# Reading a minibinder interface on an archaeal DUF3795 protein

The target is a DUF3795 domain-containing protein from Archaea, and the binder is a 73-residue minibinder built from three helices and a short C-terminal tail.

Target sequence: MKAPSVRMAACGLDCQTCSLRTFPFDSEAAEEALSWYRKQGWLEEGEGVEEAVVKGLYCKGCHGPRNEHWSPDCWILACCVDARNLDTCTECREFPCKRLLDWSEGNEAYSQALRNLHSISKDFAGREY

Starting binder sequence: SAAEASRRLIARLERAVDRQAREGELTLFMLRMQRRMLNRLAGLDDPARQALLRRIERQMAIRRERGEQGHPQ

A model of the two together, with the target as the first chain:
């Protein structure tokens, strides 16, 4: 069974393929996510997807319930989604703002997120289920 | 049992917080995730859970006061 479609993260991270969201529906994503959770000491070796979900080790994306987001205090969520009621930063008149540019330089994943935003500037709307 | 599994999780999280603190990896993000797991055990009145939550809240407050951002990993 495939994961439900979701909108791109406000910051441009690819939630469609993110293992923290997709691991209940995709075995390769589960292998990746569960391995990392075990490395952190959050799961026992015999625990799997169901146990991870019960513990809250998942993400529902920037447009799902905030208490089910991987990082609910994210400043991009607060600015883009909460204060400005936008889907992604590409909808902001200041895009790409200095704060976002500085953030994107922090690592390759964030740099890729910014590139994703540049490439999808026309794709802000609804999601398939 | 569910109670036994819950007590084991509390102990594991305590060890994870200790390790992360020793290794310089106890970030605001890690603290929030471990708090989330402990909070989902609401209804389990366990002194170890309460002590760990107080420790986590204290560490989060310190990091917020110093300006640490809660960015995704």
């Amino acid at each position: 069974m495939k994961a439900p479609s979701v909108r791109m993260a406000a910051c441009g991270l690819d939630c469609q393929t993110c293992s923290l969201r997709t691991f209940p529906f995709d075995s390769e994503a589960a292998e990746e996510a569960l391995s990392w959770y075990r490395k952190q000491g959050w799961l026992e070796e015999g625990e799997g997807v169901e146990e991870a979900v019960v513990k809250g080790l998942y993400c529902k994306g920037c447009h799902g319930p905030r208490n089910e987001h991987w990082s609910p205090d994210c400043w991009i969520l607060a600015c883009c989604v909460d204060a400005r009621n936008l889907d992604t930063c590409t909808e902001c008149r200041e895009f790409p703002c200095k704060r976002l540019l500085d953030w994107s330089e922090g690592n390759e994943a964030y740099s890729q997120a910014l590139r994703n935003l540049h490439s999808i500037s026309k794709d802000f709307a609804g999601r398939e289920y | 049992s569910a109670a036994e599994a819950s007590r084991r999780l509390i102990a594991r999280l305590e060890r994870a917080v200790d390790r992360q603190a020793r290794e310089g990896e106890l970030t605001l993000f890690m603290l929030r995730m471990q708090r989330r797991m402990l909070n989902r055990l609401a209804g389990l009145d366990d002194p170890a859970r309460q002590a760990l939550l107080r420790r986590i809240e204290r560490q989060m407050a310190i990091r917020r006061e110093r300006g640490e951002q809660g960015h995704p990993q």

Structures and outcomes alike are computed, not measured: the effect of each substitution is inferred from how a structure prediction model rates the interface.

The site on the target is rich in tryptophan. W36, W42, W70 and W103 offer broad aromatic surfaces, K55 and L57 sit beside W42, and E44, E68 and D73 add negative charge. In the starting model, the binder's helix 2 lies at the center. Its M30, M33 and M37 pack around W42, while R36 and R40 hydrogen-bond to the target's backbone. Helix 1 reaches E44 and Q40, helix 3 supplies R64 to D73, and the tail runs along S71, W103 and Y110.

Each candidate below is compared with the reference, meaning the best design so far.

## Helix 2's polar edge and the tail

What happens when a charged helix 2 residue and a polar tail residue change together, as R32->H/Q69->P?

Result: the pair ranks higher than the starting design and becomes the reference. R32 had a hydrogen bond to the target's S71 and a salt bridge with D73; H32 instead packs against P72. Q69 only grazed W75 and R99, and P69 makes no steady contact. The visible contacts don't explain the gain, and the two effects can't be separated.

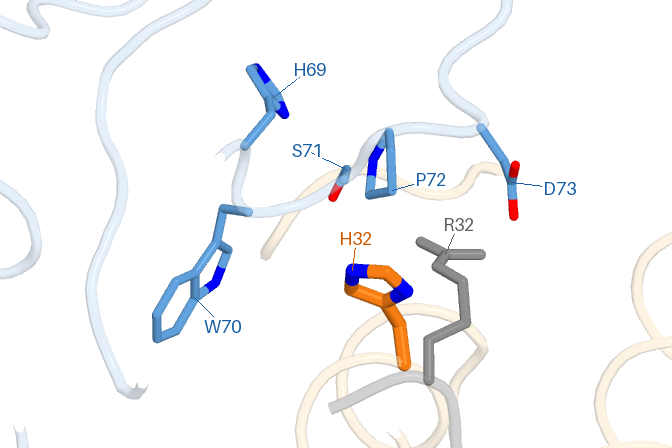
R32->H near the target's H69, W70, S71, P72 and D73, with the old side chain gray, the new one orange and the target's residues blue. Each close-up shows one of several predicted models, with close polar atoms joined by dashes; some don't hold up in repeat predictions, and the text doesn't count them.

Does position 34, in the middle of helix 2, need a polar side chain? The candidate is Q34->I.

Result: predicted affinity is essentially unchanged, so the reference stays. Q34 both hydrogen-bonds to and packs on the target's W42, and I34 keeps only the packing. Elsewhere R8 loses E44 while the binder's Q20 gains hydrogen bonds to Q40. Isoleucine's nonpolar surface probably still suits the tryptophan, offsetting the lost polar contact.

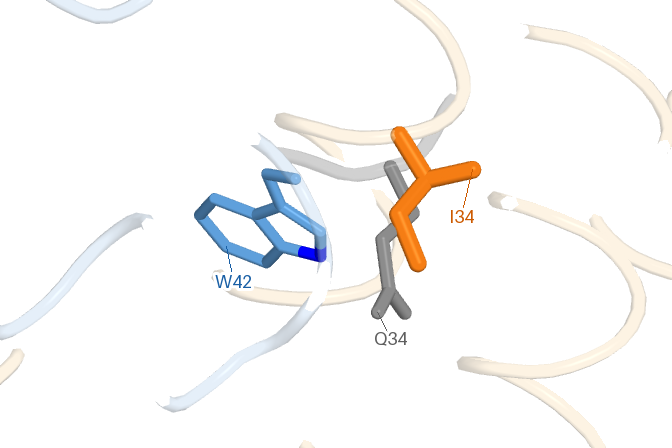
Q34->I beside the target's W42.

Can two peripheral positions take asparagine? L41->N/Q73->N changes the far end of helix 2 and the last residue of the tail.

Result: the candidate is predicted to bind about as well as the reference, which is kept. Neither L41 nor N41 has a steady target contact. Q73 lightly touches N107 and Y110, and N73 touches only Y110. With so little contact at stake, a flat outcome is unsurprising.

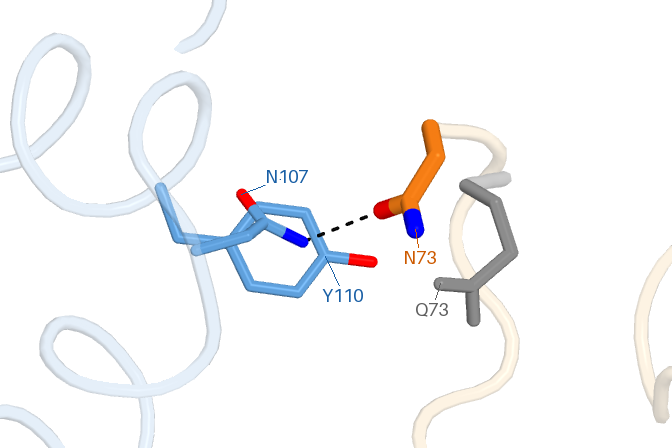
Q73->N near the target's N107 and Y110.

## Helix 1 and the W42 pocket

How does helix 1 respond to L13->Q/R19->E, which adds polarity at one position and reverses charge at the other?

Result: the double substitution is computed to be highly unfavorable, and it is dropped. L13 brushes W42, and Q13 still does so, also touching G41. R19 lies close to K39 and Q40, whereas E19 has no steady contact. L9 and R12 lose contacts as well, to K55 and the backbone of L43. These modest losses don't account for so large a drop, and neither substitution can be singled out.

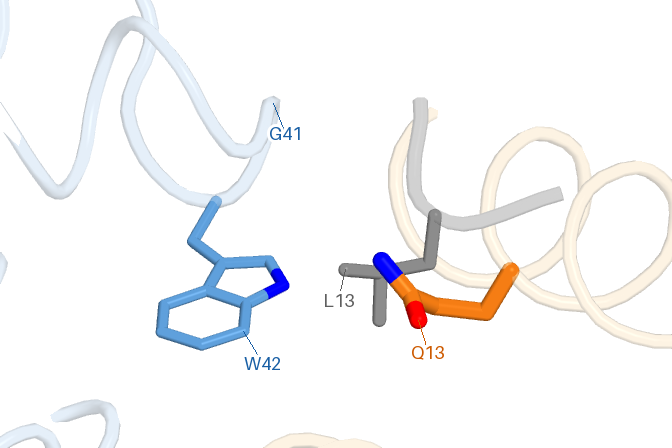
L13->Q near the target's G41 and W42.

Would an aromatic side chain suit position 37, where helix 2 faces W42? M37->F tests this alone.

Result: this is a far poorer predicted binder, and the reference stands. M37 packs on the target's W42, K55 and L57, but the model can't place F37 reliably. Phenylalanine is more rigid than methionine, so it may not adapt to the same space.

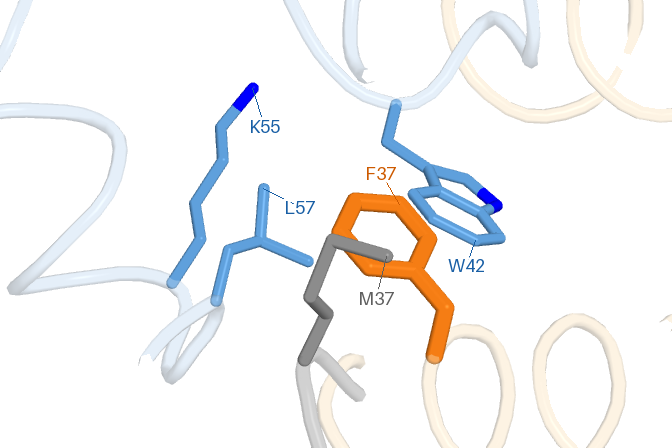
M37->F among the target's W42, K55 and L57.

What if a nonpolar residue near the start of helix 2 becomes charged, while the tail's last residue changes again? The candidate is M30->K/Q73->N.

Result: predicted affinity rises, and both substitutions are carried forward. M30 packs on W36, Q40 and W42; K30 keeps the W42 packing and adds a hydrogen bond to Q40. N73 lightly touches L20 and W70 instead of N107 and Y110. Lysine's long chain can plausibly serve both a nonpolar and a polar neighbor. Q73->N made no difference alongside L41->N, which points towards K30, but the pair doesn't prove it.

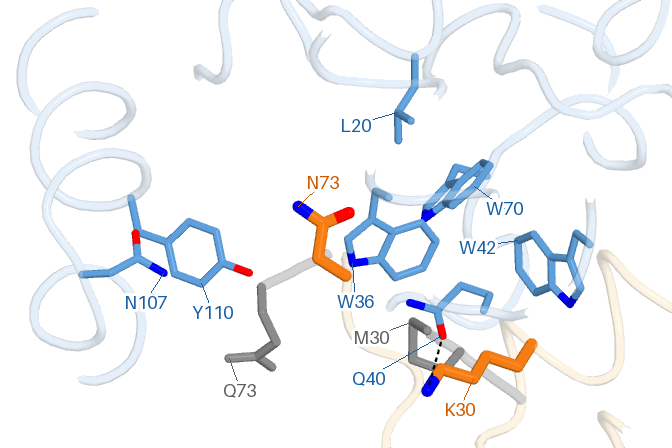
M30->K and Q73->N with the target's L20, W36, Q40, W42, W70, N107 and Y110.

## The arginines and their neighbors

Do the two backbone-binding arginines of helix 2 tolerate acidic replacements? The candidate is R36->D/R40->E.

Result: the pair is predicted to destabilize the complex severely, and it is rejected. R36 hydrogen-bonds to the backbone of G56, Y58, N67 and H69. R40 does the same with V53 and V54, and also forms a hydrogen bond to Y58 and a salt bridge with E68. Neither replacement is placed with confidence. Negative side chains near E68 would likely meet repulsion where arginine found attraction, though the two effects remain joined.

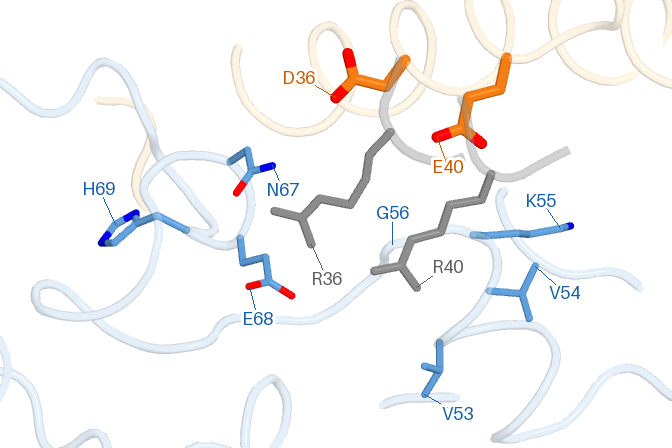
R36->D and R40->E near the target's V53, V54, K55, G56, N67, E68 and H69.

Could nonpolar side chains replace arginine instead? R36->F/R64->I changes one position on helix 2 and one on helix 3.

Result: the candidate ranks far lower, leaving the reference in place. R36 brings its set of backbone hydrogen bonds, and R64 a salt bridge with D73. F36 and I64 have no reliable placement. Neither new side chain can form a salt bridge or a side-chain hydrogen bond, a likely part of the loss, but the shares are unknown.

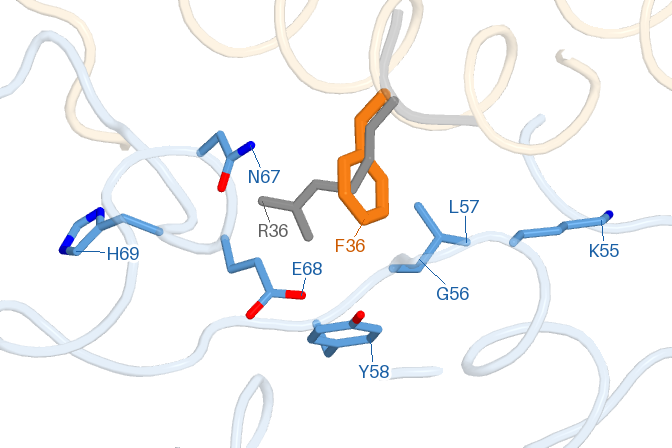
R36->F laid onto the earlier design's pose, near the target's K55, G56, L57, Y58, N67, E68 and H69.

What does W42 make of a longer, charged neighbor? L13->M/Q34->R alters helix 1 and helix 2 on either side of it.

Result: predicted affinity falls sharply, and the pair is discarded. L13 lightly touches W42, while Q34 packs on it and hydrogen-bonds to it; M13 and R34 can't be placed with confidence. Since I34 was tolerated, losing glutamine's hydrogen bond is probably not the whole story. Arginine's size and charge may matter, but M13 can't be cleared.

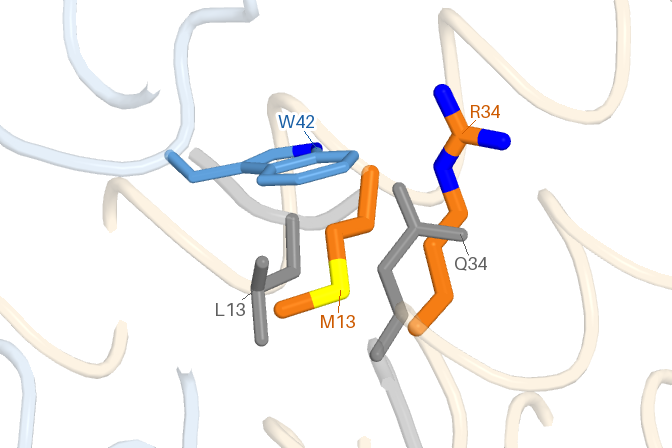
L13->M and Q34->R near the target's W42.

Is the arginine at position 12 of helix 1 equally demanding? R12->H is tried alone.

Result: the computed ranking barely moves, and the reference is retained. R12 hydrogen-bonds to the backbone of G41 and packs on G41, L43 and E44, while H12 keeps only E44. The smaller side chain gives up contacts at little predicted cost, which suggests they are not critical.

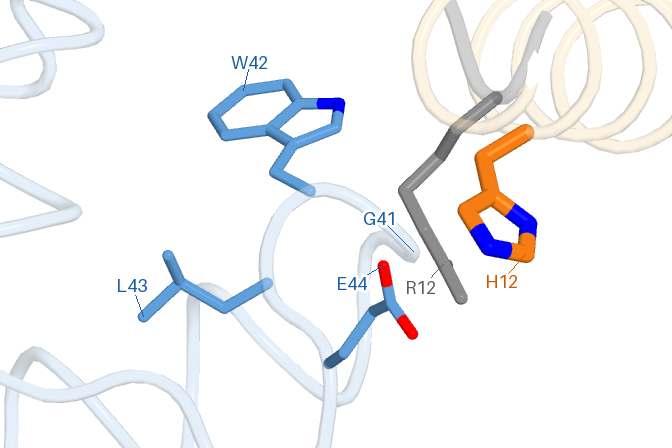
R12->H near the target's G41, W42, L43 and E44.

## The middle of helix 2

What does proline do in the middle of a binding helix? M33->P puts it between W42 and W70.

Result: this is a better predicted binder and the new reference. M33 packs on W42, L57 and W70; P33 gives up L57 but keeps both tryptophans. F29 gains packing on L20 and a hydrogen bond from its backbone to W70. H32 gains packing on S71 but loses its hydrogen bond to the backbone of H69, and L9 loses K55. Proline's compact nonpolar ring seems compatible with the aromatic surface. Because proline often disrupts helices, this prediction deserves extra caution.

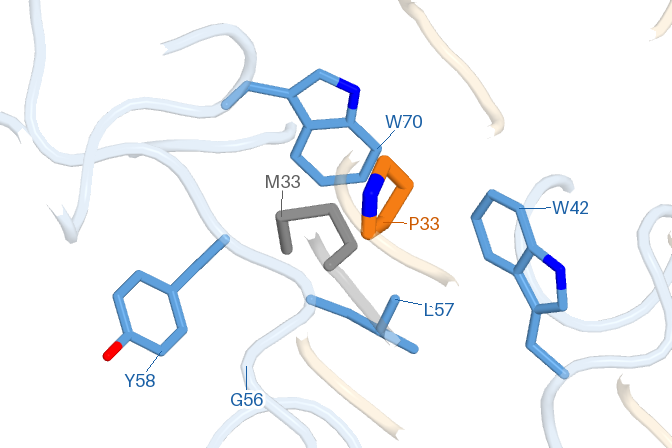
M33->P near the target's W42, G56, L57, Y58 and W70.

Can lysine stand in at two more sites? The candidate is R19->K/M37->K, on helices 1 and 2.

Result: the pair is computed to be strongly unfavorable and goes no further. R19 hydrogen-bonds to the backbone of Q40, and M37 packs on W42, K55 and L57. Neither lysine is confidently placed. A positive charge at position 37 would probably be unwelcome beside the target's K55, though R19->K may contribute too.

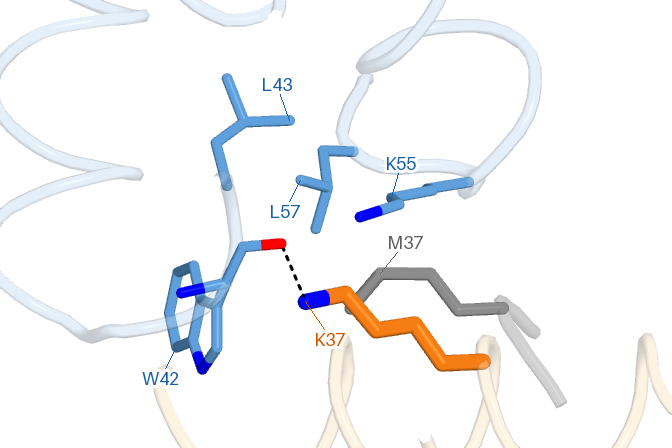
M37->K near the target's W42, L43, K55 and L57.

## Helix 1, the tail and the S71 corner

Does more nonpolar bulk help at the edges? A16->F/P69->L enlarges one position on helix 1 and changes one in the tail.

Result: the candidate ranks lower, so the reference holds. A16 only grazes Q40 and W42, while F16 packs on Q40 and G41. L69 keeps P69's packing on W103 and adds W75. Yet R19 loses its hydrogen bond to the backbone of Q40, and K30 loses its own to Q40. The extra packing may not repay those polar losses; which substitution matters more is unresolved.

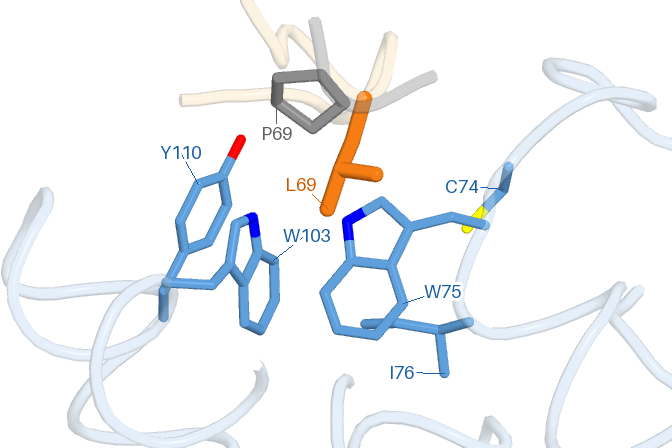
P69->L near the target's C74, W75, I76, W103 and Y110.

What if the bulk goes to position 9 of helix 1 and the tail residue shrinks? The candidate is L9->F/P69->A.

Result: predicted affinity stays level, and nothing is carried forward. L9 lightly touches W42 and K55, F9 packs on K55, and A69 keeps the contact with W103. R12 gains packing on G41 as R8 loses its salt bridge with E44. Alanine is small but nonpolar, which appears to be enough beside W103.

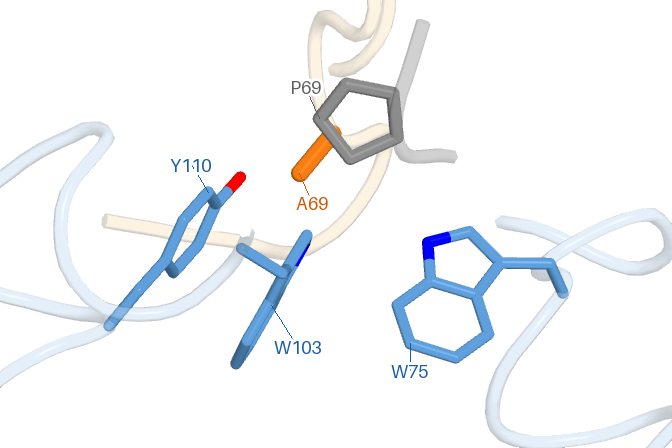
P69->A near the target's W75, W103 and Y110.

Is histidine special at position 32 of helix 2, or will another polar residue do? H32->Q asks directly.

Result: the two are predicted to be near equals, and H32 remains. It packs on S71 and P72 and hydrogen-bonds to D73, whereas Q32 only packs on P72. R36 also loses packing on E68, and R40 on Y58. These contacts seem to add little to the prediction.

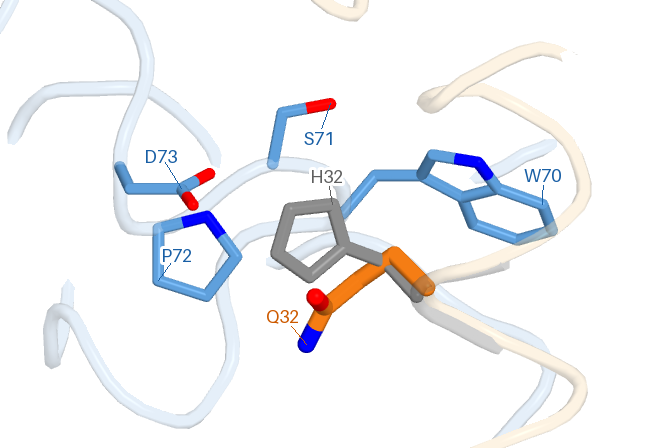
H32->Q near the target's W70, S71, P72 and D73.

Would two adjacent methionines serve better here? H32->M/P33->M replaces both residues in the middle of helix 2.

Result: the double substitution is a poorer predicted binder, and the reference survives. M32 packs on W70 and S71 but loses P72 and the hydrogen bond to D73. M33 regains L57 but loses W70. R12 gains several contacts, while F29 and R40 lose some. The drop agrees with the earlier preference for proline over methionine at position 33, but M32's share is unknown.

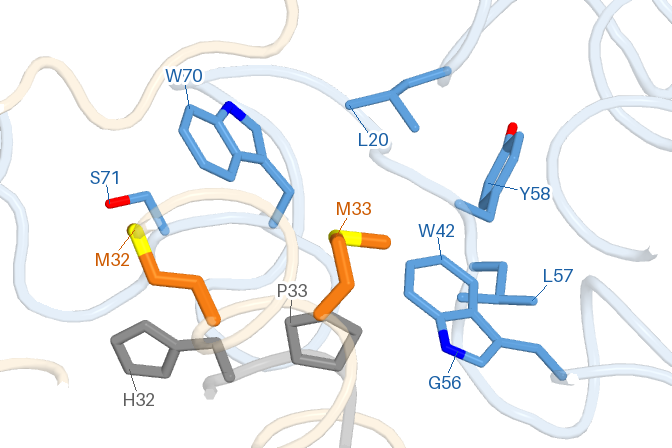
H32->M and P33->M near the target's L20, W42, G56, L57, Y58, W70 and S71.

The overall best is therefore the reference carrying R32->H, Q69->P, M30->K, Q73->N and M33->P. It ranks far above the starting design, and its interface is modelled with confidence.

Final binder sequence: SAAEASRRLIARLERAVDRQAREGELTLFKLHPQRRMLNRLAGLDDPARQALLRRIERQMAIRRERGEPGHPN

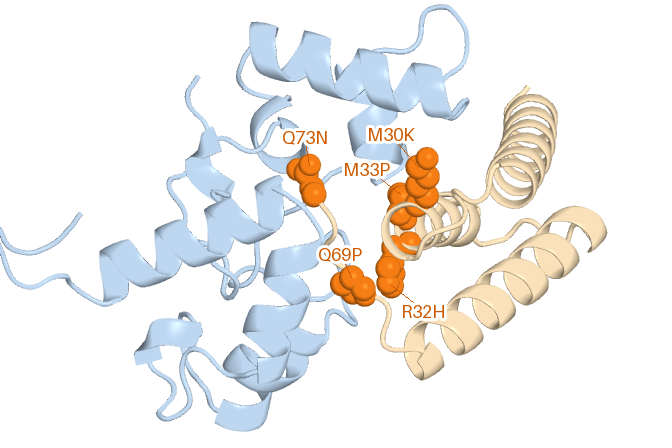
The whole final complex, with the target pale blue, the binder pale orange and the side chains that differ from the start shown as orange spheres.

## What this target wants from a binder

The predictions favor a helix 2 that combines nonpolar packing on W42 and W70 with arginines that reach the target's backbone. Position 37 has the clearest demand: methionine is favored, phenylalanine alone is costly, and lysine fails in a pair. At position 33, compact proline is preferred to methionine. Position 34 accepts glutamine or isoleucine, while arginine there is suspect.

Keeping R36 and R40 looks prudent, since every candidate that replaces either falls far, though always with a second change. R64, which pairs with D73, also merits keeping, with the same doubt. Lysine at position 30 is promising beside W42 and Q40, but was never tested alone.

Other places are more forgiving. Position 12 takes arginine or histidine, position 32 takes histidine or glutamine, and a small nonpolar residue suits position 69 against W103. R8's salt bridge with E44 can disappear without a predicted penalty. On helix 1, changes at L13 and R19 call for caution, because they appear only in pairs that fare badly.

What to avoid, on these predictions, is acidic residues near E68, a rigid or charged side chain in the methionine 37 pocket, and added bulk that costs polar contacts with Q40.